The target is a DUF1934 domain-containing protein from Lachnospiraceae, possibly a single domain of the full protein. The site is built mostly from β-strands, with hydrophobic and aromatic side chains alongside polar groups and neighboring loops.

Target sequence: MTKEVMVSIKGLQFDQSADSEEIETIQWGQYYKKNGTHYVIYDELMEGCEEPTKNIIKFRERELNLTKRGLVNVYMVFEENKKNMTNYLTPYGGILIGLDTSKVSFTESEKEIRVNVDYALEVNYEYLADCKIEMYIRPKDNGGINLLS

Starting design, a helical minibinder of 93 residues: MSEEDMKRIIRMMKDILMVLYIMFPNNPPSLFDKLFEIAEEGEKKGLSLDEIEEKMLEALKSFPKKAAEQMKPQLKNMFRILKKMEEELKKEQ

Predicted complex (target, then binder):
């Protein structure tokens, strides 16, 4: 995997088909791996914002941490077979988010790293949704810019 | 239901919409803009939760089919939570 990457993140509702190619967010970012932990850093520009929101995703076997800093400020921990709670301050008040994670896994290949998280989302201890995160990390290159043609 | 209780329910609705916005970044931002607009209009006009829910579900039809199908169960669950909150506030009367 290269240091400069393309990051694609799909937040999916739970269903059997899980066909998600029409709902995909693509960002340019940085990737590195240290002591068996994978790090992805990317900026996103939310509509109406002058400054980007910084995203830091850290993952390893059975655990993924998501940090957003900017217009929104969140820290979310997904640990396989564990429920993690975090407080989120919104412009309208505060809300308690529950992340009841059943699966955190990833695969690595020359072409991509694929990360999958299955979890139940709660707000103030009430079930809201069964969710999936599907993230793809791909080299930022043309693949075919080498000597061929 | 008191005007103060309605304000509390609408704040919770907006809080939940913000959570959904963050957790599903692949949805069109205009979809959430529309949902927030409906919530604010519903408060202003004194609509019931059932009326606000119907308006939000109807509004989904103007968005891409996959986004609408994905969001529909999330909205139904949000209104289940909000209706439970409404019942609890009535018991405190």
């Amino acid at each position: 995997m290269t240091k400069e990457v393309m990051v694609s993140i799909k937040g999916l509702q739970f269903d059997q088909s899980a066909d998600s190619e029409e709902i995909e967010t693509i960002q340019w970012g940085q990737y590195y791996k240290k002591n068996g932990t994978h790090y992805v850093i990317y900026d996103e520009l939310m509509e109406g914002c002058e400054e980007p929101t910084k995203n830091i995703i850290k993952f390893r076997e059975r655990e993924l941490n998501l940090t957003k800093r900017g217009l929104v400020n969140v820290y979310m921990v997904f640990e396989e077979n564990k429920k993690n709670m975090t407080n989120y301050l919104t412009p309208y008040g505060g809300i308690l988010i529950g992340l009841d994670t059943s699966k955190v896994s990833f695969t690595e290949s020359e072409k991509e790293i694929r990360v999958n998280v299955d979890y139940a989302l709660e707000v103030n201890y009430e079930y809201l949704a069964d969710c999936k995160i599907e993230m793809y990390i791909r080299p930022k290159d043309n693949g075919g810019i080498n000597l061929l043609s | 239901m008191s005007e103060e209780d309605m304000k509390r329910i609408i704040r919770m609705m907006k809080d939940i919409l913000m959570v959904l916005y963050i957790m599903f970044p692949n949805n069109p931002p205009s979809l959430f803009d529309k949902l927030f607009e409906i919530a604010e209009e519903g408060e202003k006009k004194g609509l019931s939760l059932d009326e606000i829910e119907e308006k939000m579900l109807e509004a989904l039809k103007s968005f891409p089919k996959k986004a609408a199908e994905q969001m529909k169960p999330q909205l139904k669950n949000m209104f289940r939570i909000l209706k439970k909150m409404e019942e609890e506030l009535k018991k405190e009367q």

All structures and binding outcomes here are computational estimates, and none has been measured. Each design modifies the incumbent, the best binder so far, which is initially the starting design.

## Design 1: positions 29, 67 and 81

The predicted result of P29→E + A67→F + I81→Y is a neutral change. Binder F67 reaches target M46, which alanine does not, while E29 finds no lasting partner. Binder Y81 trades contact with target E126 for F14, keeps L128 and hydrogen-bonds to its backbone. The binder also settles in a different pose, so these gains cannot simply be added to the old interface. The incumbent stays.

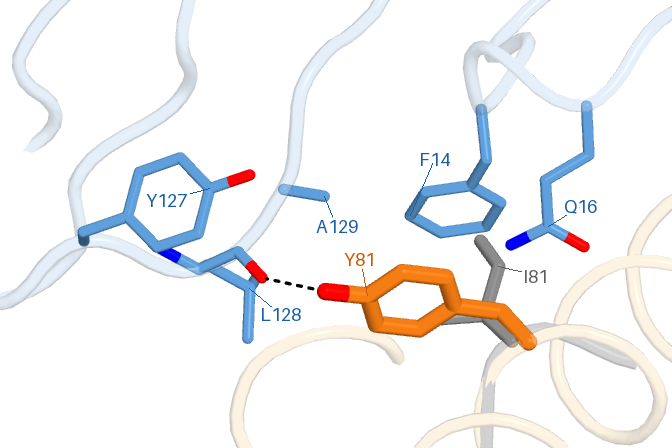
I81→Y near target F14, Y127 and L128, with the old binder laid onto the new pose, the old side chain gray, the new one orange and target residues blue. These views use one predicted model apiece and draw its polar contacts as dashes; the text counts only contacts that most of the models share.

## Design 2: positions 14, 15 and 22

Benchmarked against the incumbent, K14→N + D15→S + I22→E ranks about equally for predicted binding. Binder N14 still lies against target Y92, and S15 preserves the hydrogen bond to target T90 but leaves I95. Binder E22 keeps target Y88 while losing K68, V72 and V74. New contacts elsewhere, including a salt bridge from binder R80 to target E126, may offset the lost packing. No change is kept.

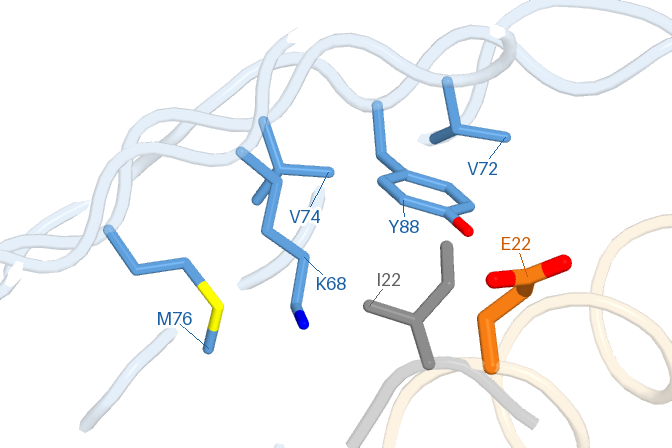
I22→E beside target K68, V72, V74 and Y88.

## Design 3: positions 11, 14 and 24

For R11→M + K14→E + F24→Y, the prediction is sharply reduced binding. In the incumbent, binder R11 grazes target Y92, K14 rests against it, and F24 meets target G11, L12 and C131. The new design cannot be placed on the target with confidence, so its contacts offer no explanation. It is discarded.

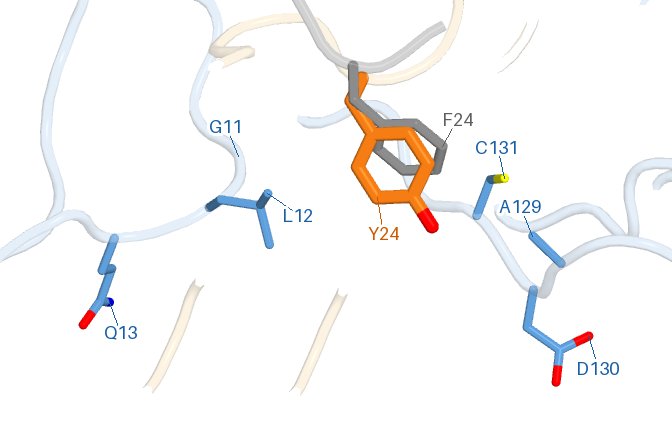
F24→Y with target G11, L12 and C131.

## Design 4: positions 12, 19 and 81

Altering the binder by M12→L + V19→I + I81→L loosens its predicted grip. Binder position 12 remains marginal. The larger binder I19 gains target Y88 but loses L121 and V123, and binder L81 keeps target E126 but loses L128. All these side chains are hydrophobic, which suggests that shape matters as well as chemical class. The incumbent stands.

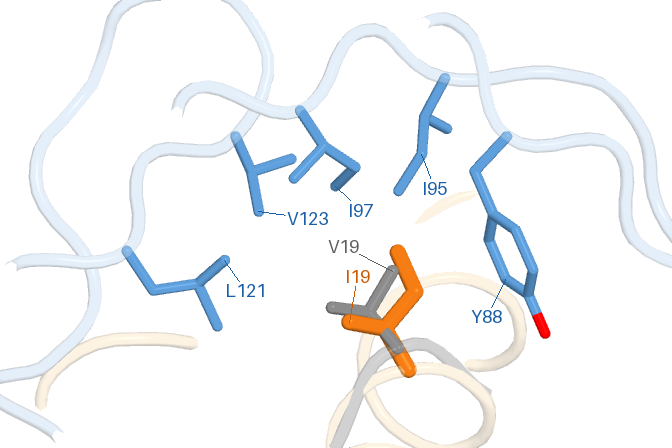
V19→I among target Y88, I95, I97, L121 and V123.

## Design 5: positions 23, 25 and 70

If M23→L + P25→G + Q70→L is applied, predicted binding goes down. Binder L23 keeps target M76 but exchanges Y119 for L12. Binder L70 meets target I23, yet cannot make glutamine's side-chain hydrogen bond to the backbone of target G11. Glycine removes a light contact with target T25 and may loosen the binder's loop, where N26 loses its bond to the target I23 backbone. The changes are dropped.

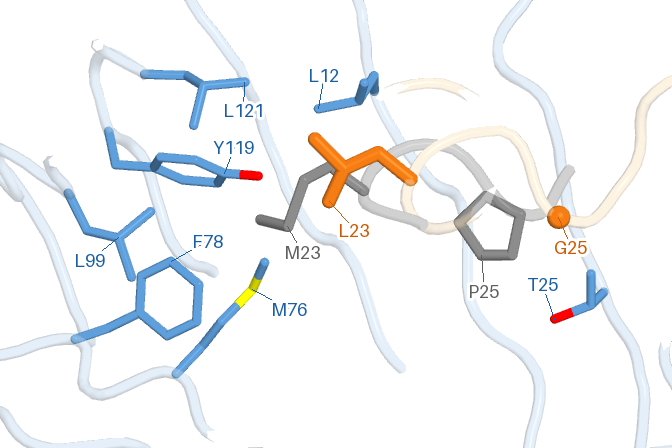
M23→L and P25→G near target L12, T25, M76 and Y119.

## Design 6: positions 22, 36 and 81

In the calculation, I22→F + F36→L + I81→A is a setback. Binder F22 retains target V74 and Y88 but loses K68 and V72, while L36 still meets target Y92. Binder A81 gives up target E126 and L128 and only brushes F14. Reduced packing is a plausible cause, though the pose also shifts. The incumbent remains.

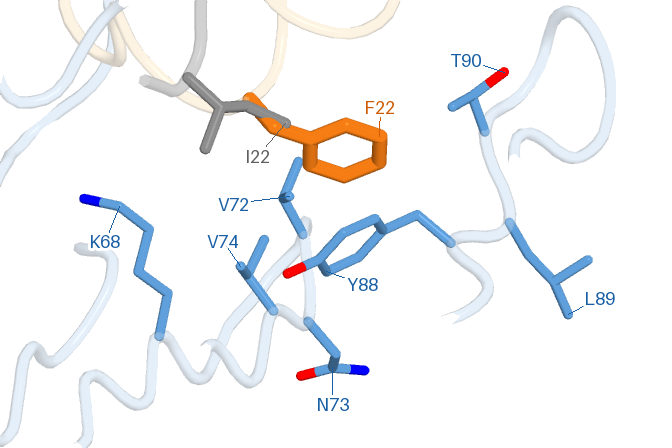
I22→F beside target K68, V72, V74 and Y88.

## Design 7: positions 12, 15 and 70

The M12→L + D15→E + Q70→E design ranks above the incumbent for predicted binding. Binder E15, one carbon longer than aspartate, gives up the hydrogen bond to target T90 and lies along Y92, G93 and I95. Binder E70 exchanges a bond to the target G11 backbone for contact with Q13. Binder L12 stays peripheral, and I22 loses target V74. Broader packing at position 15 may help, but no change is isolated. All three carry forward in the new incumbent.

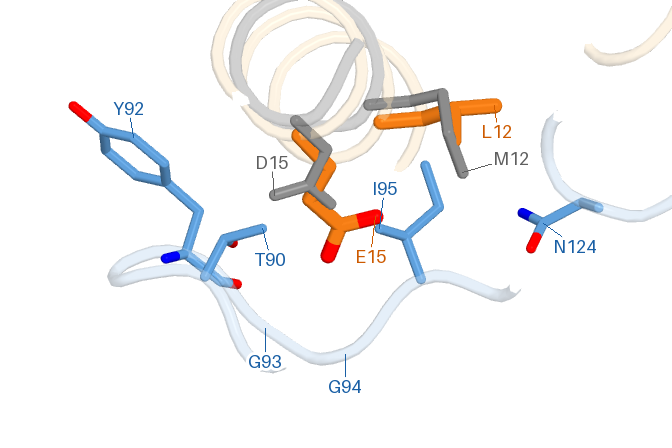
D15→E and M12→L near target T90, Y92, G93, I95 and N124.

## Design 8: position 26

Taken alone, N26→H is predicted to enhance binding. In the incumbent, binder N26 touches target F14 and hydrogen-bonds to T25 and the I23 backbone. Histidine instead bonds to the backbone of target K10 and rests against K10 and G11. Its flat, polar ring probably suits this strand because it can pack and hydrogen-bond at once. This design becomes the incumbent.

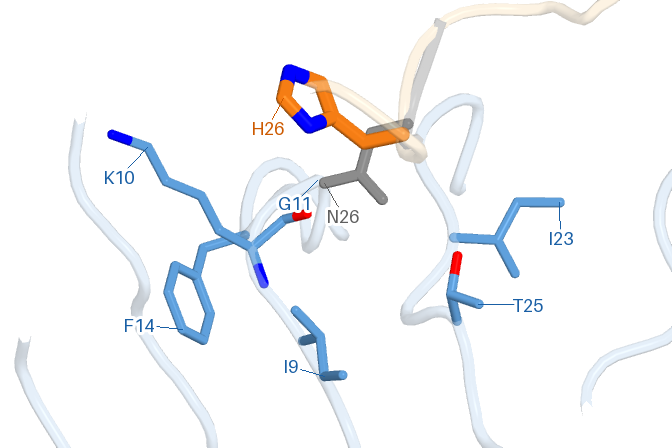
N26→H with target K10, G11, F14, I23 and T25.

## Design 9: position 62

The change S62→G leaves the binder's predicted grip about as it was. Neither serine nor glycine at this position in the third helix makes a persistent contact with the target, so little effect on the interface is expected. Serine is retained.

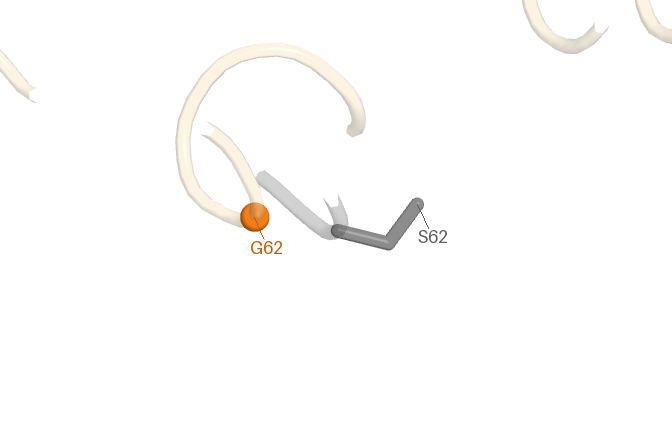
S62→G, with no target residue close enough to be drawn.

## Design 10: positions 1, 18 and 23

With M1→S + M18→Y + M23→H applied, predicted binding goes up. Binder position 1 stays clear of the target, and Y18 keeps target T90 and P91 but loses Y92. Binder H23 preserves methionine's contacts with target M76, Y119 and L121, and adds hydrogen bonds to Y88 and Y119. A ring that pairs with tyrosine hydroxyls while filling a hydrophobic pocket is the likeliest source of the gain. Binder H26 also acquires bonds to the target I9 and G11 backbone. All three changes enter the incumbent.

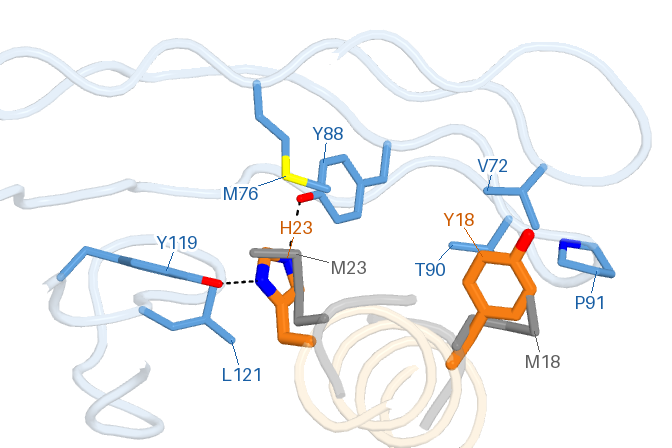
M23→H and M18→Y near target M76, Y88, T90, P91 and Y119.

## Design 11: positions 18, 24 and 26

The computed verdict on Y18→M + F24→Y + H26→L is a setback. Binder M18 adds target V72, and Y24 keeps target A129 and C131 while bonding to the D130 backbone. Binder L26, however, loses histidine's bonds to the target I9 and G11 backbone and only skims nearby residues. Leucine has no polar side-chain atoms to offer the strand, which may explain the decline. The incumbent is unchanged.

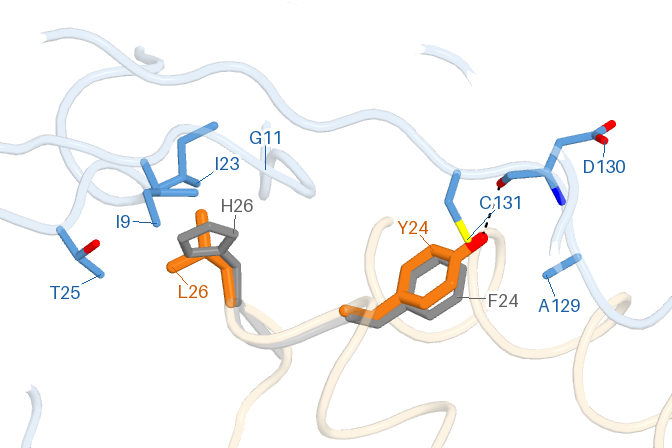
H26→L and F24→Y with target I9, G11, A129, D130 and C131.

## Design 12: positions 11, 20 and 65

Against the incumbent, R11→Y + L20→M + K65→Q ranks far lower for predicted binding. Binder Y11 and M20 only graze target Y92 and L128, respectively, where arginine and leucine sit firmly. Position 65 makes no lasting contact either way. Binder Y21 and I22 also lose target M46 and V72, suggesting that the first helix seats less well overall. The design is set aside.

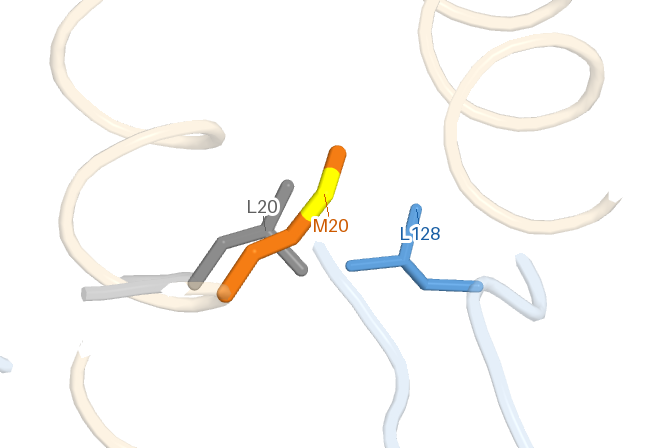
L20→M beside target L128.

## Design 13: positions 20, 80 and 81

The combination L20→W + R80→E + I81→T is predicted to reduce binding greatly. Binder W20 still meets target L128. Binder E80 loses arginine's salt bridge to target E126 and its bond to the Y127 backbone, and the reversed charge probably repels E126. The smaller, polar T81 loses target L128 and scarcely reaches E126. Binder H26 also loses its bonds to the target backbone. Nothing carries forward.

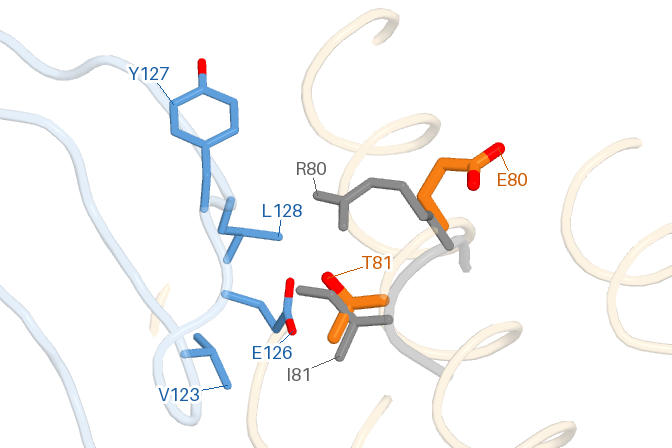
I81→T and R80→E near target E126, Y127 and L128.

## Design 14: positions 14, 24 and 66

When the binder is altered by K14→A + F24→G + K66→R, its modelled grip weakens. Binder A14 still touches target Y92, but R66 meets target F14 more lightly than lysine does. Binder G24 has no side chain to cover target A129 and C131. Losing that hydrophobic cover is a likely contributor. The incumbent holds.

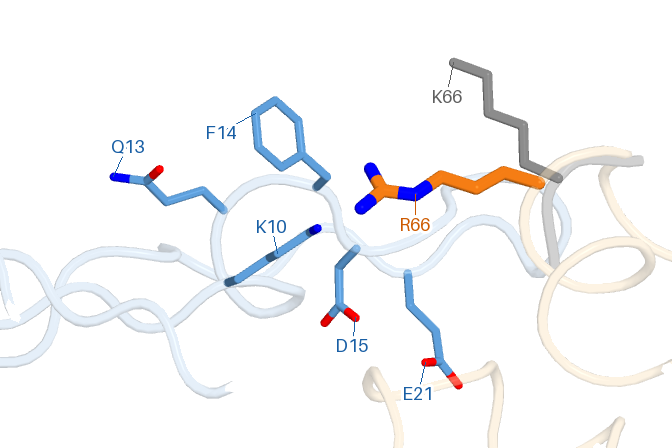
K66→R near target Q13, F14 and D15.

## Design 15: position 18

If Y18→M is applied alone, predicted binding stays about flat. Methionine keeps target T90 and P91 and adds V72, while binder H26 loses its bond to target I9. Either side chain evidently serves at position 18. This strengthens the inference that H23 drives the gain in design 10, and points to position 24 or 26 for the loss in design 11. Tyrosine stays.

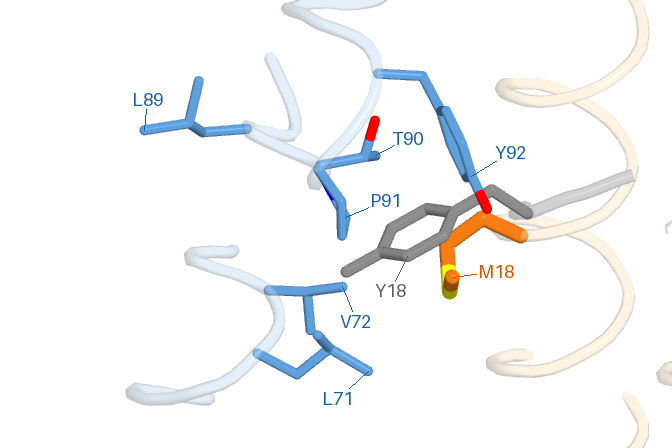
Y18→M beside target V72, T90 and P91.

## Design 16: positions 11, 24 and 84

The modelled result of R11→N + F24→L + K84→M is a setback. Binder N11 replaces packing against target Y92 with a bond to its backbone. Binder L24 loses target A129 and only brushes C131, while uncharged M84 touches target E126 without lysine's salt bridge. Both histidines lose contacts too, so the cost may be spread across the interface. The changes are not kept.

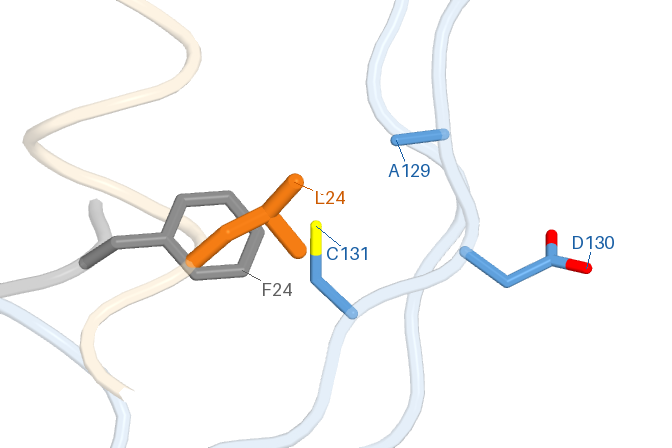
F24→L near target A129, D130 and C131.

## Design 17: position 74

Compared with the incumbent, Q74→K ranks about equally for predicted binding. Glutamine and lysine both rest against target A129, and the added charge finds no salt-bridge partner. New contacts from binder Y21 to the target E47 backbone and from binder K66 to target S20 bring no clear advantage. Glutamine is retained.

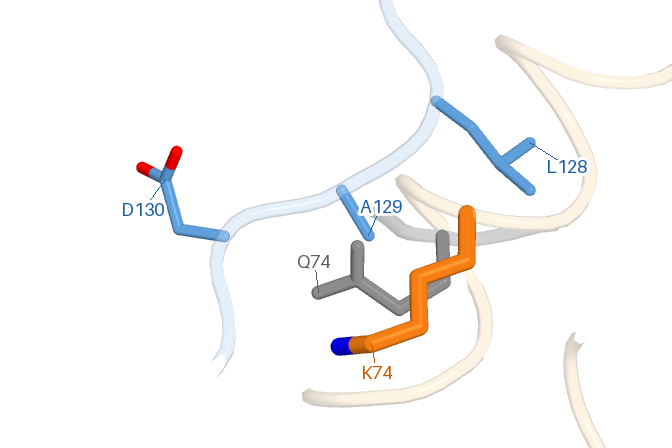
Q74→K beside target L128, A129 and D130.

## What the target asks of a binder

The best overall is design 10, which carries M1→S + M12→L + D15→E + M18→Y + M23→H + N26→H + Q70→E. Its modelled interface is confident, and it ranks far above the starting design for predicted binding.

Final sequence: SSEEDMKRIIRLMKEILYVLYIHFPHNPPSLFDKLFEIAEEGEKKGLSLDEIEEKMLEALKSFPKKAAEEMKPQLKNMFRILKKMEEELKKEQ

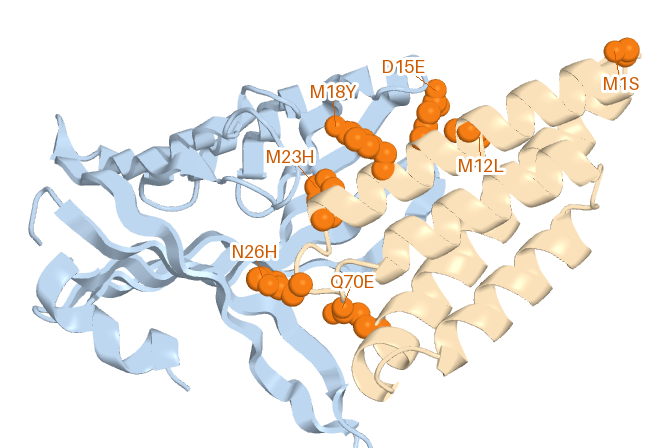
The final complex, with the target pale blue, the binder pale orange and side chains that differ from the start as orange spheres.

The predictions favor a largely hydrophobic first helix, with binder I16, V19, L20 and I22 covering target V72, Y88, I97, L121, V123 and L128. Binder R11, K14, E15 and F36 gather around target Y92. They also favor rings that both pack and hydrogen-bond: binder H26 against the target's I9–G11 strand, the only gain isolated by a single change, and binder H23 against target Y88 and Y119.

In the binder's loop, phenylalanine appears preferable at position 24, over target A129 and C131, since every design replacing it ranks lower, though always with other changes present. On the fourth helix, the models favor positive R80 and K84 beside target E126, polar N77 at the target L128 backbone, and a side chain at 81 that reaches L128. Binder positions 18, 62 and 74 tolerate the alternatives tried.

The combined changes suggest avoiding leucine at binder position 26, loss of positive charge near target E126, small residues at 24 or 81, and hydrophobic swaps that give up existing packing.